Researcher: This site on an FeS cluster biogenesis domain-containing protein mixes greasy methionine, proline and tyrosine side chains with charged groups and exposed backbone. A binder has to cover the former without leaving the latter buried and unpaired. We start from a 79-residue minibinder.

Target: MTAPEKVTGVELTEAAQQKASALLAQEGRDDLSLRIAVQPGGCAGLRYQLFFDDRSLDGDLVDEYEGVNLVVDRMSSPYLMGAKIDFADTIESQGFTIDNPNATGSCACGDSFS

Starting binder: SRRRLEDLRYDMMYEIMRRVYKLKRKLSYDEWRKIISDVLKEFGANFDPDKMAARLKEAYESNGALGFVKAMEKVVAEN

Here is the predicted structure of the unmutated complex.
């Protein structure tokens, strides 16, 4: 059997997959996917949104993982190629993180991704 | 229509970045040019691949995805 090739260009790490899958199991729903979207900022650049979503939008890119699907919309995808969604579980910080190699934080407006 | 032009622009940017990322290393000008030329042909877009490659490569290396998208918008607007 040939597995589908990943198409979003965004990596969901094993830690992030495990955490997202656990959260979905707590919900008791099998119709949710993990969506990452990029909203254009003003002069500051881009803002990420990461959330569970039951919608299937035209042009969505979908990667299947064990226990969770990752979805990236058409307009967000060029900003996110090569990005990594991870999960940090430390004493100081707990949560999903996004490391985007395409984000430099250097511009006249000074942007940061969070 | 104007909606289709906007969609075409993002579809081209996706294909360019997908192919750039697939190589998993910093690419030369010639590699950027080849990718861009192929994508332009596939979409039937009449842009100068030499000018586009020079601008997109520089913008991406300087300012990442934000630079890449801004440079693409400028190249499209100038054509």

Modeller: All structures and binding changes here are computed, with nothing measured in the lab. The binder's first helix lies along the target's Arg74, Met75, Pro78 and Met81, while its third and fourth helices meet Asn102 and Tyr79. Each trial is compared with the template, the best design so far.

Researcher: Which direction does predicted binding move with Y60S?

Modeller: Downward. The binder's Tyr60, in helix 3, rests against the target's Asn102 and hydrogen-bonds to it. With serine, the complex cannot be placed reliably. Serine keeps a hydroxyl but probably lacks the reach.

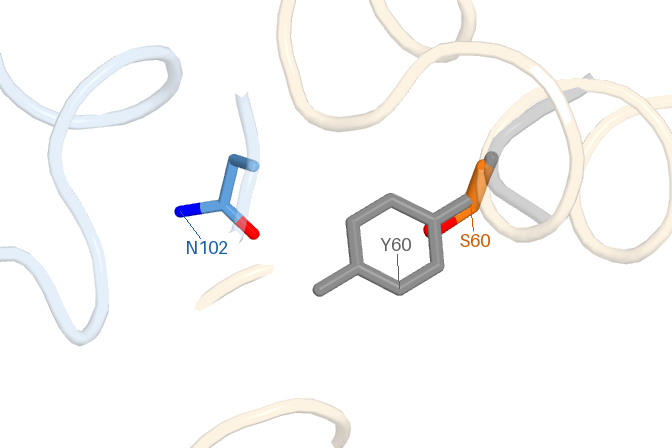
Y60S near target Asn102, laid onto the template's pose, with the old side chain gray, the new one orange and the target's residues blue. In every panel, a dashed line is a polar contact in that particular model; the text follows the consensus of the predictions, so the two can differ.

Researcher: What is the expected affinity change for S62D?

Modeller: None to speak of. Ser62, in the binder's helix 3, only grazes the target's Thr104, and aspartate finds no lasting partner. The template stays.

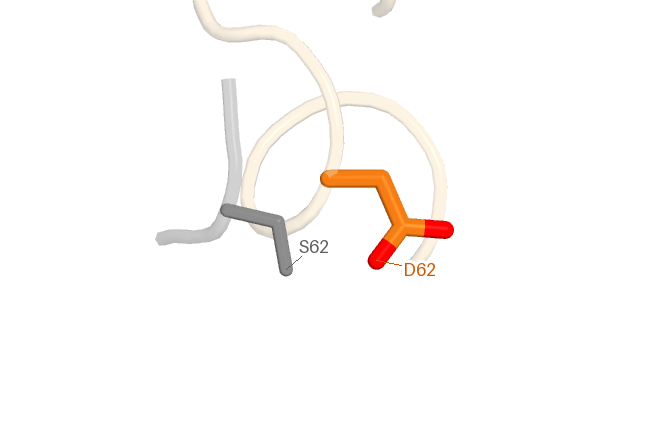
S62D, with no target residue close enough to draw.

Researcher: Is N63H predicted to improve binding?

Modeller: No, it is neither better nor worse. The binder's loop residue Asn63 brushes the target's Asn102, Thr104 and Ser106, and histidine brushes just Asn102 and Thr104. Binder Leu66 picks up target Gly45, with no net benefit.

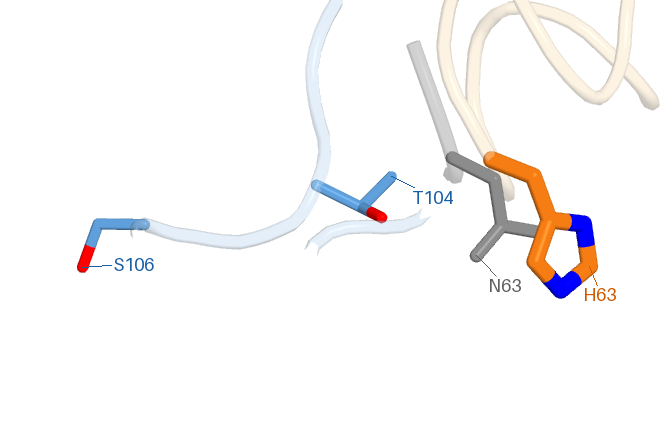
N63H beside target Thr104 and Ser106.

Researcher: Does Y21V weaken or strengthen the modelled association?

Modeller: It strengthens it, and becomes the template. Tyr21, in the binder's first helix, lies against the target's Met81 and Gly82, whereas valine touches only Met81. Binder Tyr10 also loses touch with target Pro78. Lost contacts don't explain a gain, though a compact hydrophobic group may sit more easily beside the methionine.

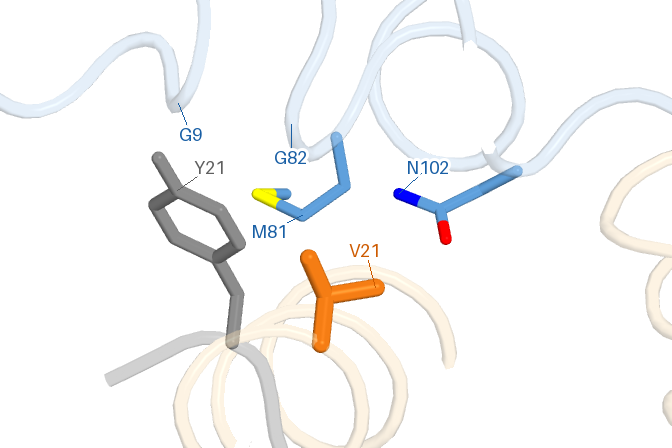
Y21V with target Gly9, Met81, Gly82 and Asn102.

Researcher: Would the prediction tag D7E/M17F as better, worse or a tie?

Modeller: Far worse, with no dependable binding arrangement. In the template's first helix, Asp7 forms a salt bridge with the target's Arg74, and Met17 nestles against its Pro78 and Met81. A rigid phenyl ring may not fit where flexible methionine does, but the two mutations cannot be separated here.

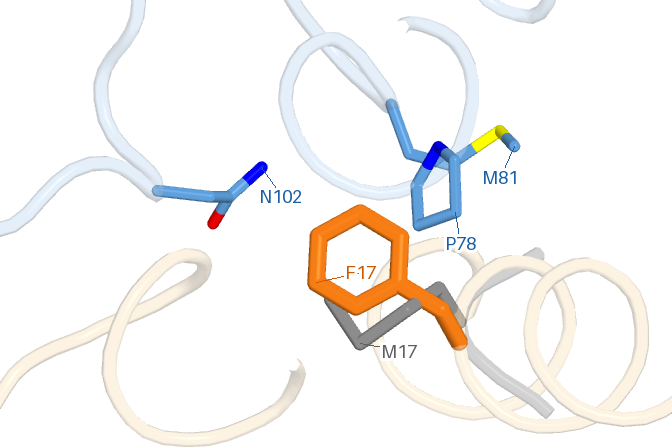
M17F laid onto the template's pose, with target Pro78, Met81 and Asn102.

Researcher: Is predicted binding stronger or weaker with A65I/V69I?

Modeller: Much weaker, and the docking becomes uncertain. The binder's Ala65 and Val69, in helix 4, both lean on the target's Tyr79, and Ala65 makes a backbone-to-backbone hydrogen bond with target Asn102. So close an approach probably leaves little room for added bulk, though either mutation could be responsible.

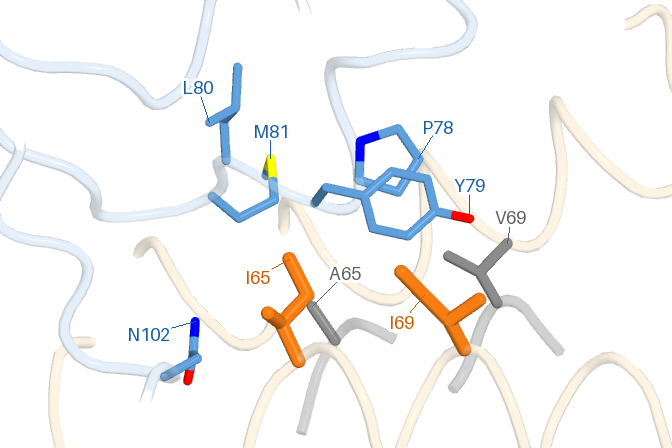
A65I/V69I facing target Pro78, Tyr79, Leu80, Met81 and Asn102.

Researcher: Which way does L66E move predicted binding?

Modeller: Sharply downward. Leu66, in the binder's helix 4, sits against the target's Gly45, and with glutamate no convincing complex emerges. In this template, the cost may come from stripping water from a charge that has no partner.

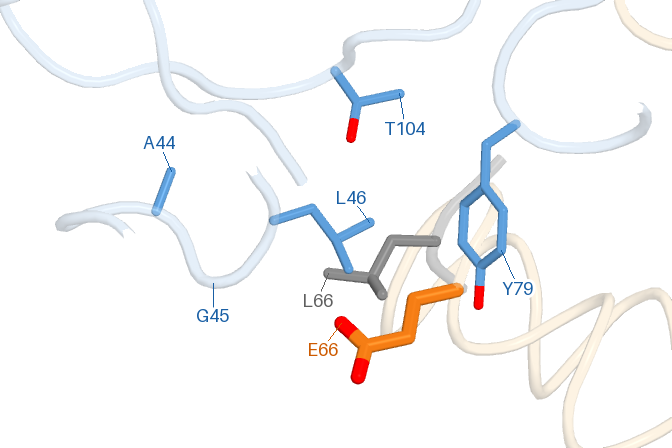
L66E with target Ala44, Gly45, Leu46, Tyr79 and Thr104.

Researcher: What affinity change is expected for D7E/R9M?

Modeller: An increase, so both enter the template. Binder Glu7 lies against the target's Arg74 without Asp7's salt bridge, and comes near the like-charged target Asp58. Binder position 9, also in helix 1, has no stable contact as arginine or methionine. Elsewhere, binder Tyr10 regains target Pro78 and binder Leu66 adds target Pro40. That extra packing may outweigh the less attractive electrostatics, but neither mutation can take the credit alone. Since glutamate is tolerated here, M17F becomes the likelier culprit in the earlier pair.

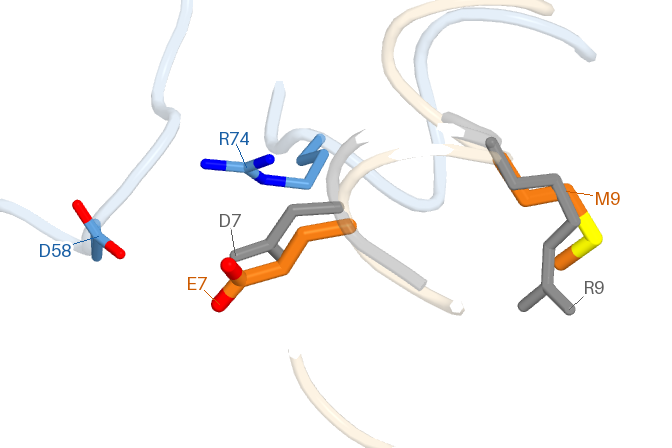
D7E/R9M with target Asp58 and Arg74.

Researcher: Does L66E/E73M count as a predicted improvement?

Modeller: No, binding is about unchanged, and the template stays. Binder residue 66 trades the target's Pro40 and Gly45 for Leu46 and Tyr79, while binder residue 73, further along helix 4, has no regular contact before or after. So glutamate at 66 depends on context. Perhaps it can now bury its carbon stem and keep its charge wet, but whether E73M or the changed template permits this is unresolved.

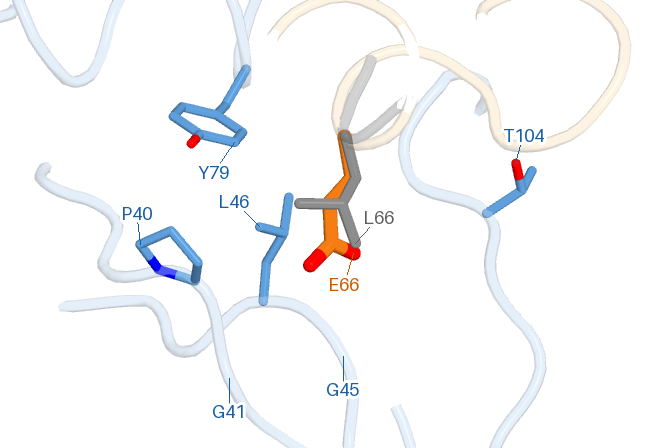
L66E with target Pro40, Gly41, Gly45, Leu46, Tyr79 and Thr104.

Researcher: Is Y10I/L66Y expected to weaken or strengthen the association?

Modeller: To weaken it. The binder's Tyr10 spans the target's Arg74, Met75 and Pro78, and the shorter isoleucine misses Pro78. Binder Tyr66 keeps target Gly45 but exchanges Pro40 for Leu46. Binder Glu7 no longer sits near target Asp58, yet that relief is not enough. Losing the proline contacts could matter, with neither mutation isolated.

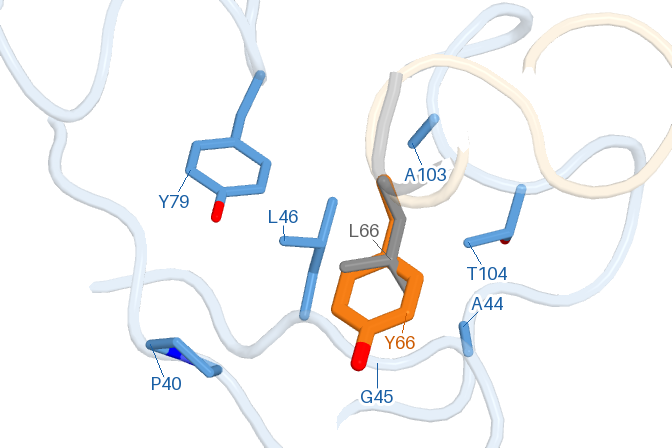
L66Y with target Pro40, Ala44, Gly45, Leu46, Tyr79, Ala103 and Thr104.

Researcher: Better, worse or a tie for V69A, by prediction?

Modeller: Far worse. The binder's Val69 presses on the target's Tyr79, and alanine leaves the binding mode in doubt. Removing two methyl groups probably opens a gap against the ring, suggesting that this small hydrophobic contact is an anchor.

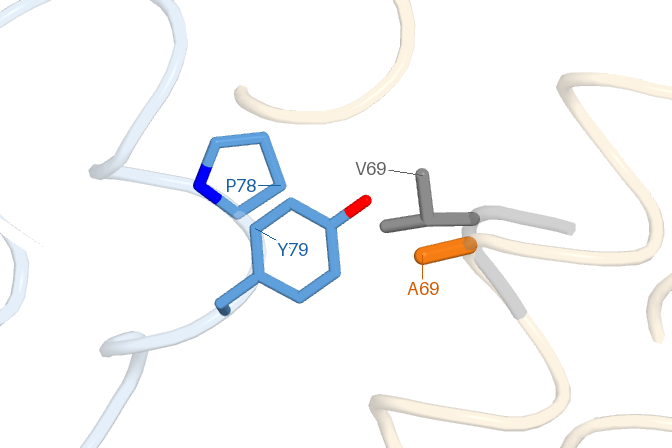
V69A beside target Pro78 and Tyr79.

Researcher: Stronger or weaker modelled binding for S62Q?

Modeller: Neither; about equal. In this template, neither serine nor glutamine at binder position 62 holds on to the target. Together with the aspartate result, that suggests a position facing mostly water.

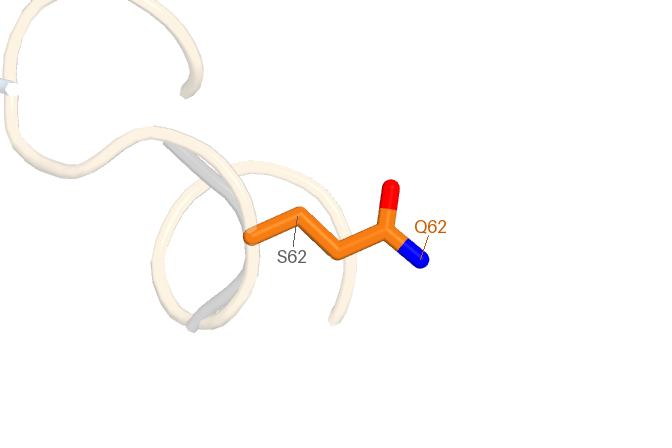
S62Q, with no target residue within drawing range.

Researcher: Where does predicted binding go with R18V?

Modeller: Downward. Arg18, in the binder's first helix, touches the target's Met81, and so does valine. Binder Leu66 gains target Tyr79 and binder Glu7 is no longer near target Asp58, so the contacts don't explain the decline. Valine's poorer fit to a helical backbone might contribute.

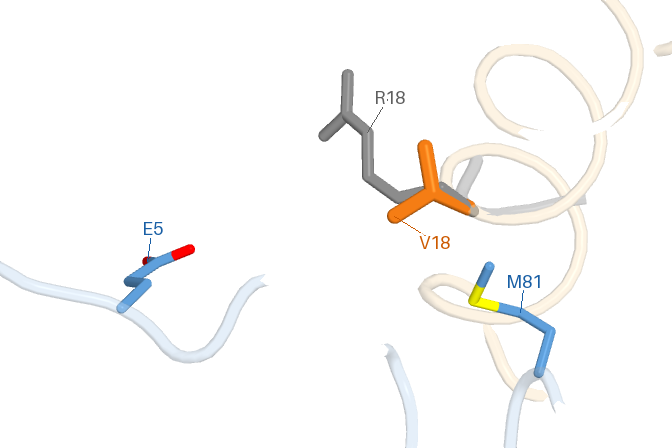
R18V with target Glu5 and Met81.

Researcher: What is the expected affinity change for Y60T?

Modeller: A large decrease, with no trustworthy placement of the binder. Like serine, threonine offers a hydroxyl close to the backbone. Both results suggest that binder position 60 needs tyrosine's length and ring to lie against the target's Asn102 and hydrogen-bond to it.

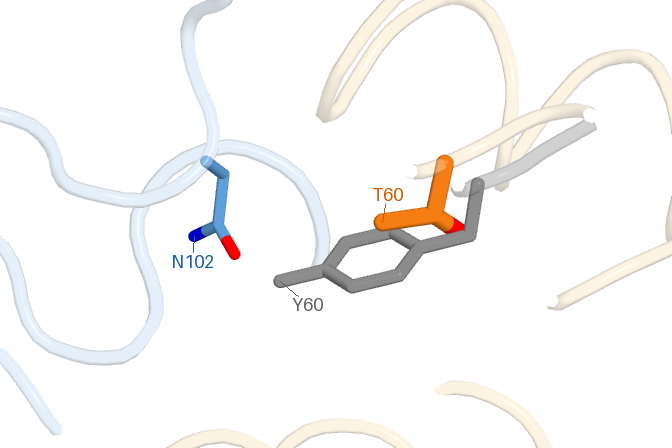
Y60T near target Asn102.

Researcher: Is Y10W/V69M an improvement in predicted binding?

Modeller: No, a large regression, and the complex is poorly defined. The mutations enlarge binder Tyr10, over the target's Arg74, Met75 and Pro78, and binder Val69, against its Tyr79. Either could crowd the interface. Every variant replacing Val69 fares badly, consistent with a snug fit, though only alanine is tested alone.

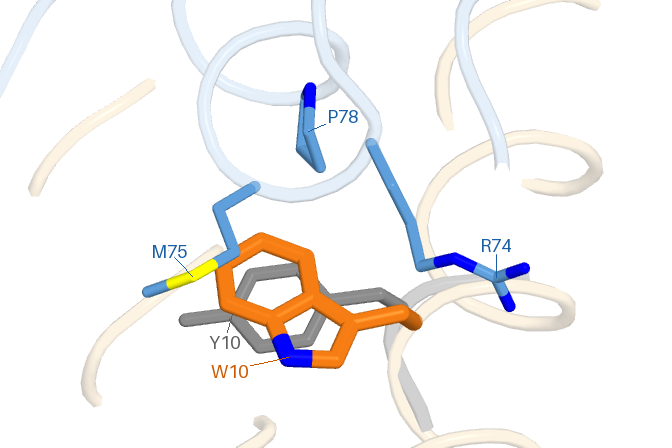
Y10W laid onto the template's pose, with target Arg74, Met75 and Pro78.

Researcher: Does V75I weaken or strengthen the computed association?

Modeller: It strengthens it, and joins the template. Binder position 75, in helix 4, has no persistent target contact with either side chain, so the interface offers no explanation. The extra carbon might improve packing within the binder.

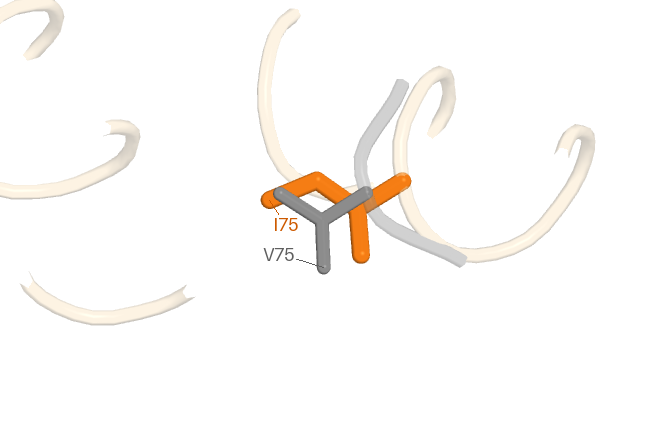
V75I, with no target residue near enough to show.

Researcher: Does the prediction make Y14S better, worse or a tie?

Modeller: Better, and it is kept. Tyr14, in the binder's first helix, lies on the target's Leu61 and Met81 and hydrogen-bonds to the backbone of its Val7. Serine instead hydrogen-bonds to target Ser77, and binder Arg18 takes over the bond to Val7. Removing the ring seems to make room for arginine while supplying a short polar link of its own.

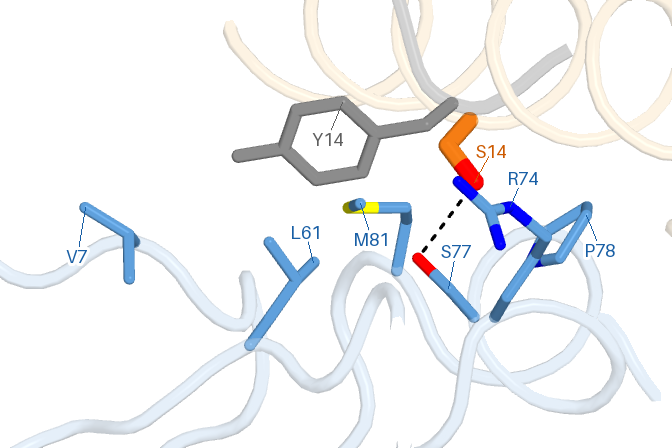
Y14S with target Val7, Leu61, Arg74, Ser77, Pro78 and Met81.

Researcher: Which design comes out best overall?

Modeller: The one carrying D7E/R9M/Y14S/Y21V/V75I. It is predicted to bind far better than the starting design, with a confidently modelled interface.

Final binder: SRRRLEELMYDMMSEIMRRVVKLKRKLSYDEWRKIISDVLKEFGANFDPDKMAARLKEAYESNGALGFVKAMEKIVAEN

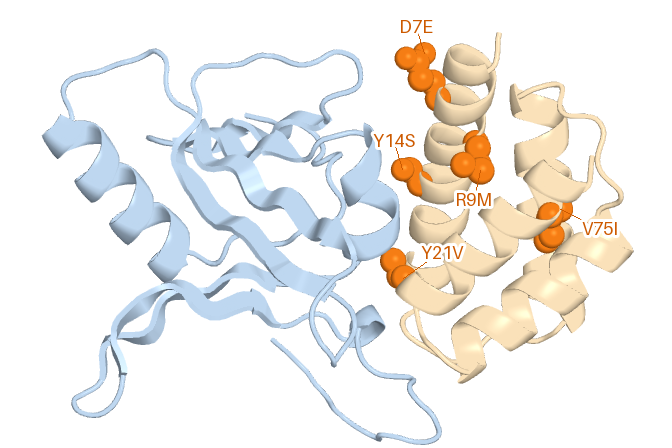
The whole final complex, target pale blue and binder pale orange, with side chains that differ from the start as orange spheres.

Researcher: So what does this target want from a binder?

Modeller: Along the binder's first helix, the predictions favor Tyr10, Met13, Met17 and a compact Val21 covering the target's stretch from Arg74 to Met81. Polar links accompany them: binder Asp11 pairs with target Arg74, a small Ser14 bonds to target Ser77, and Arg18 reaches the backbone of target Val7. Asp11 and Met13 are never varied, so their roles rest on the modelled structure.

On the other side, the predictions favor binder Tyr60 at target Asn102, a small Ala65 allowing backbone pairing with that residue, and Val69 against target Tyr79. Leucine is the safer choice at binder position 66, while 62 and 63 tolerate the polar replacements tried. Glu7 with Met9, and Ile75, are favored for less clear reasons.

The predictions argue against shortening the binder's Tyr60, Val69 or Arg18. They also discourage extra bulk at its positions 10, 17, 65 and 69, although that evidence comes only from paired mutations.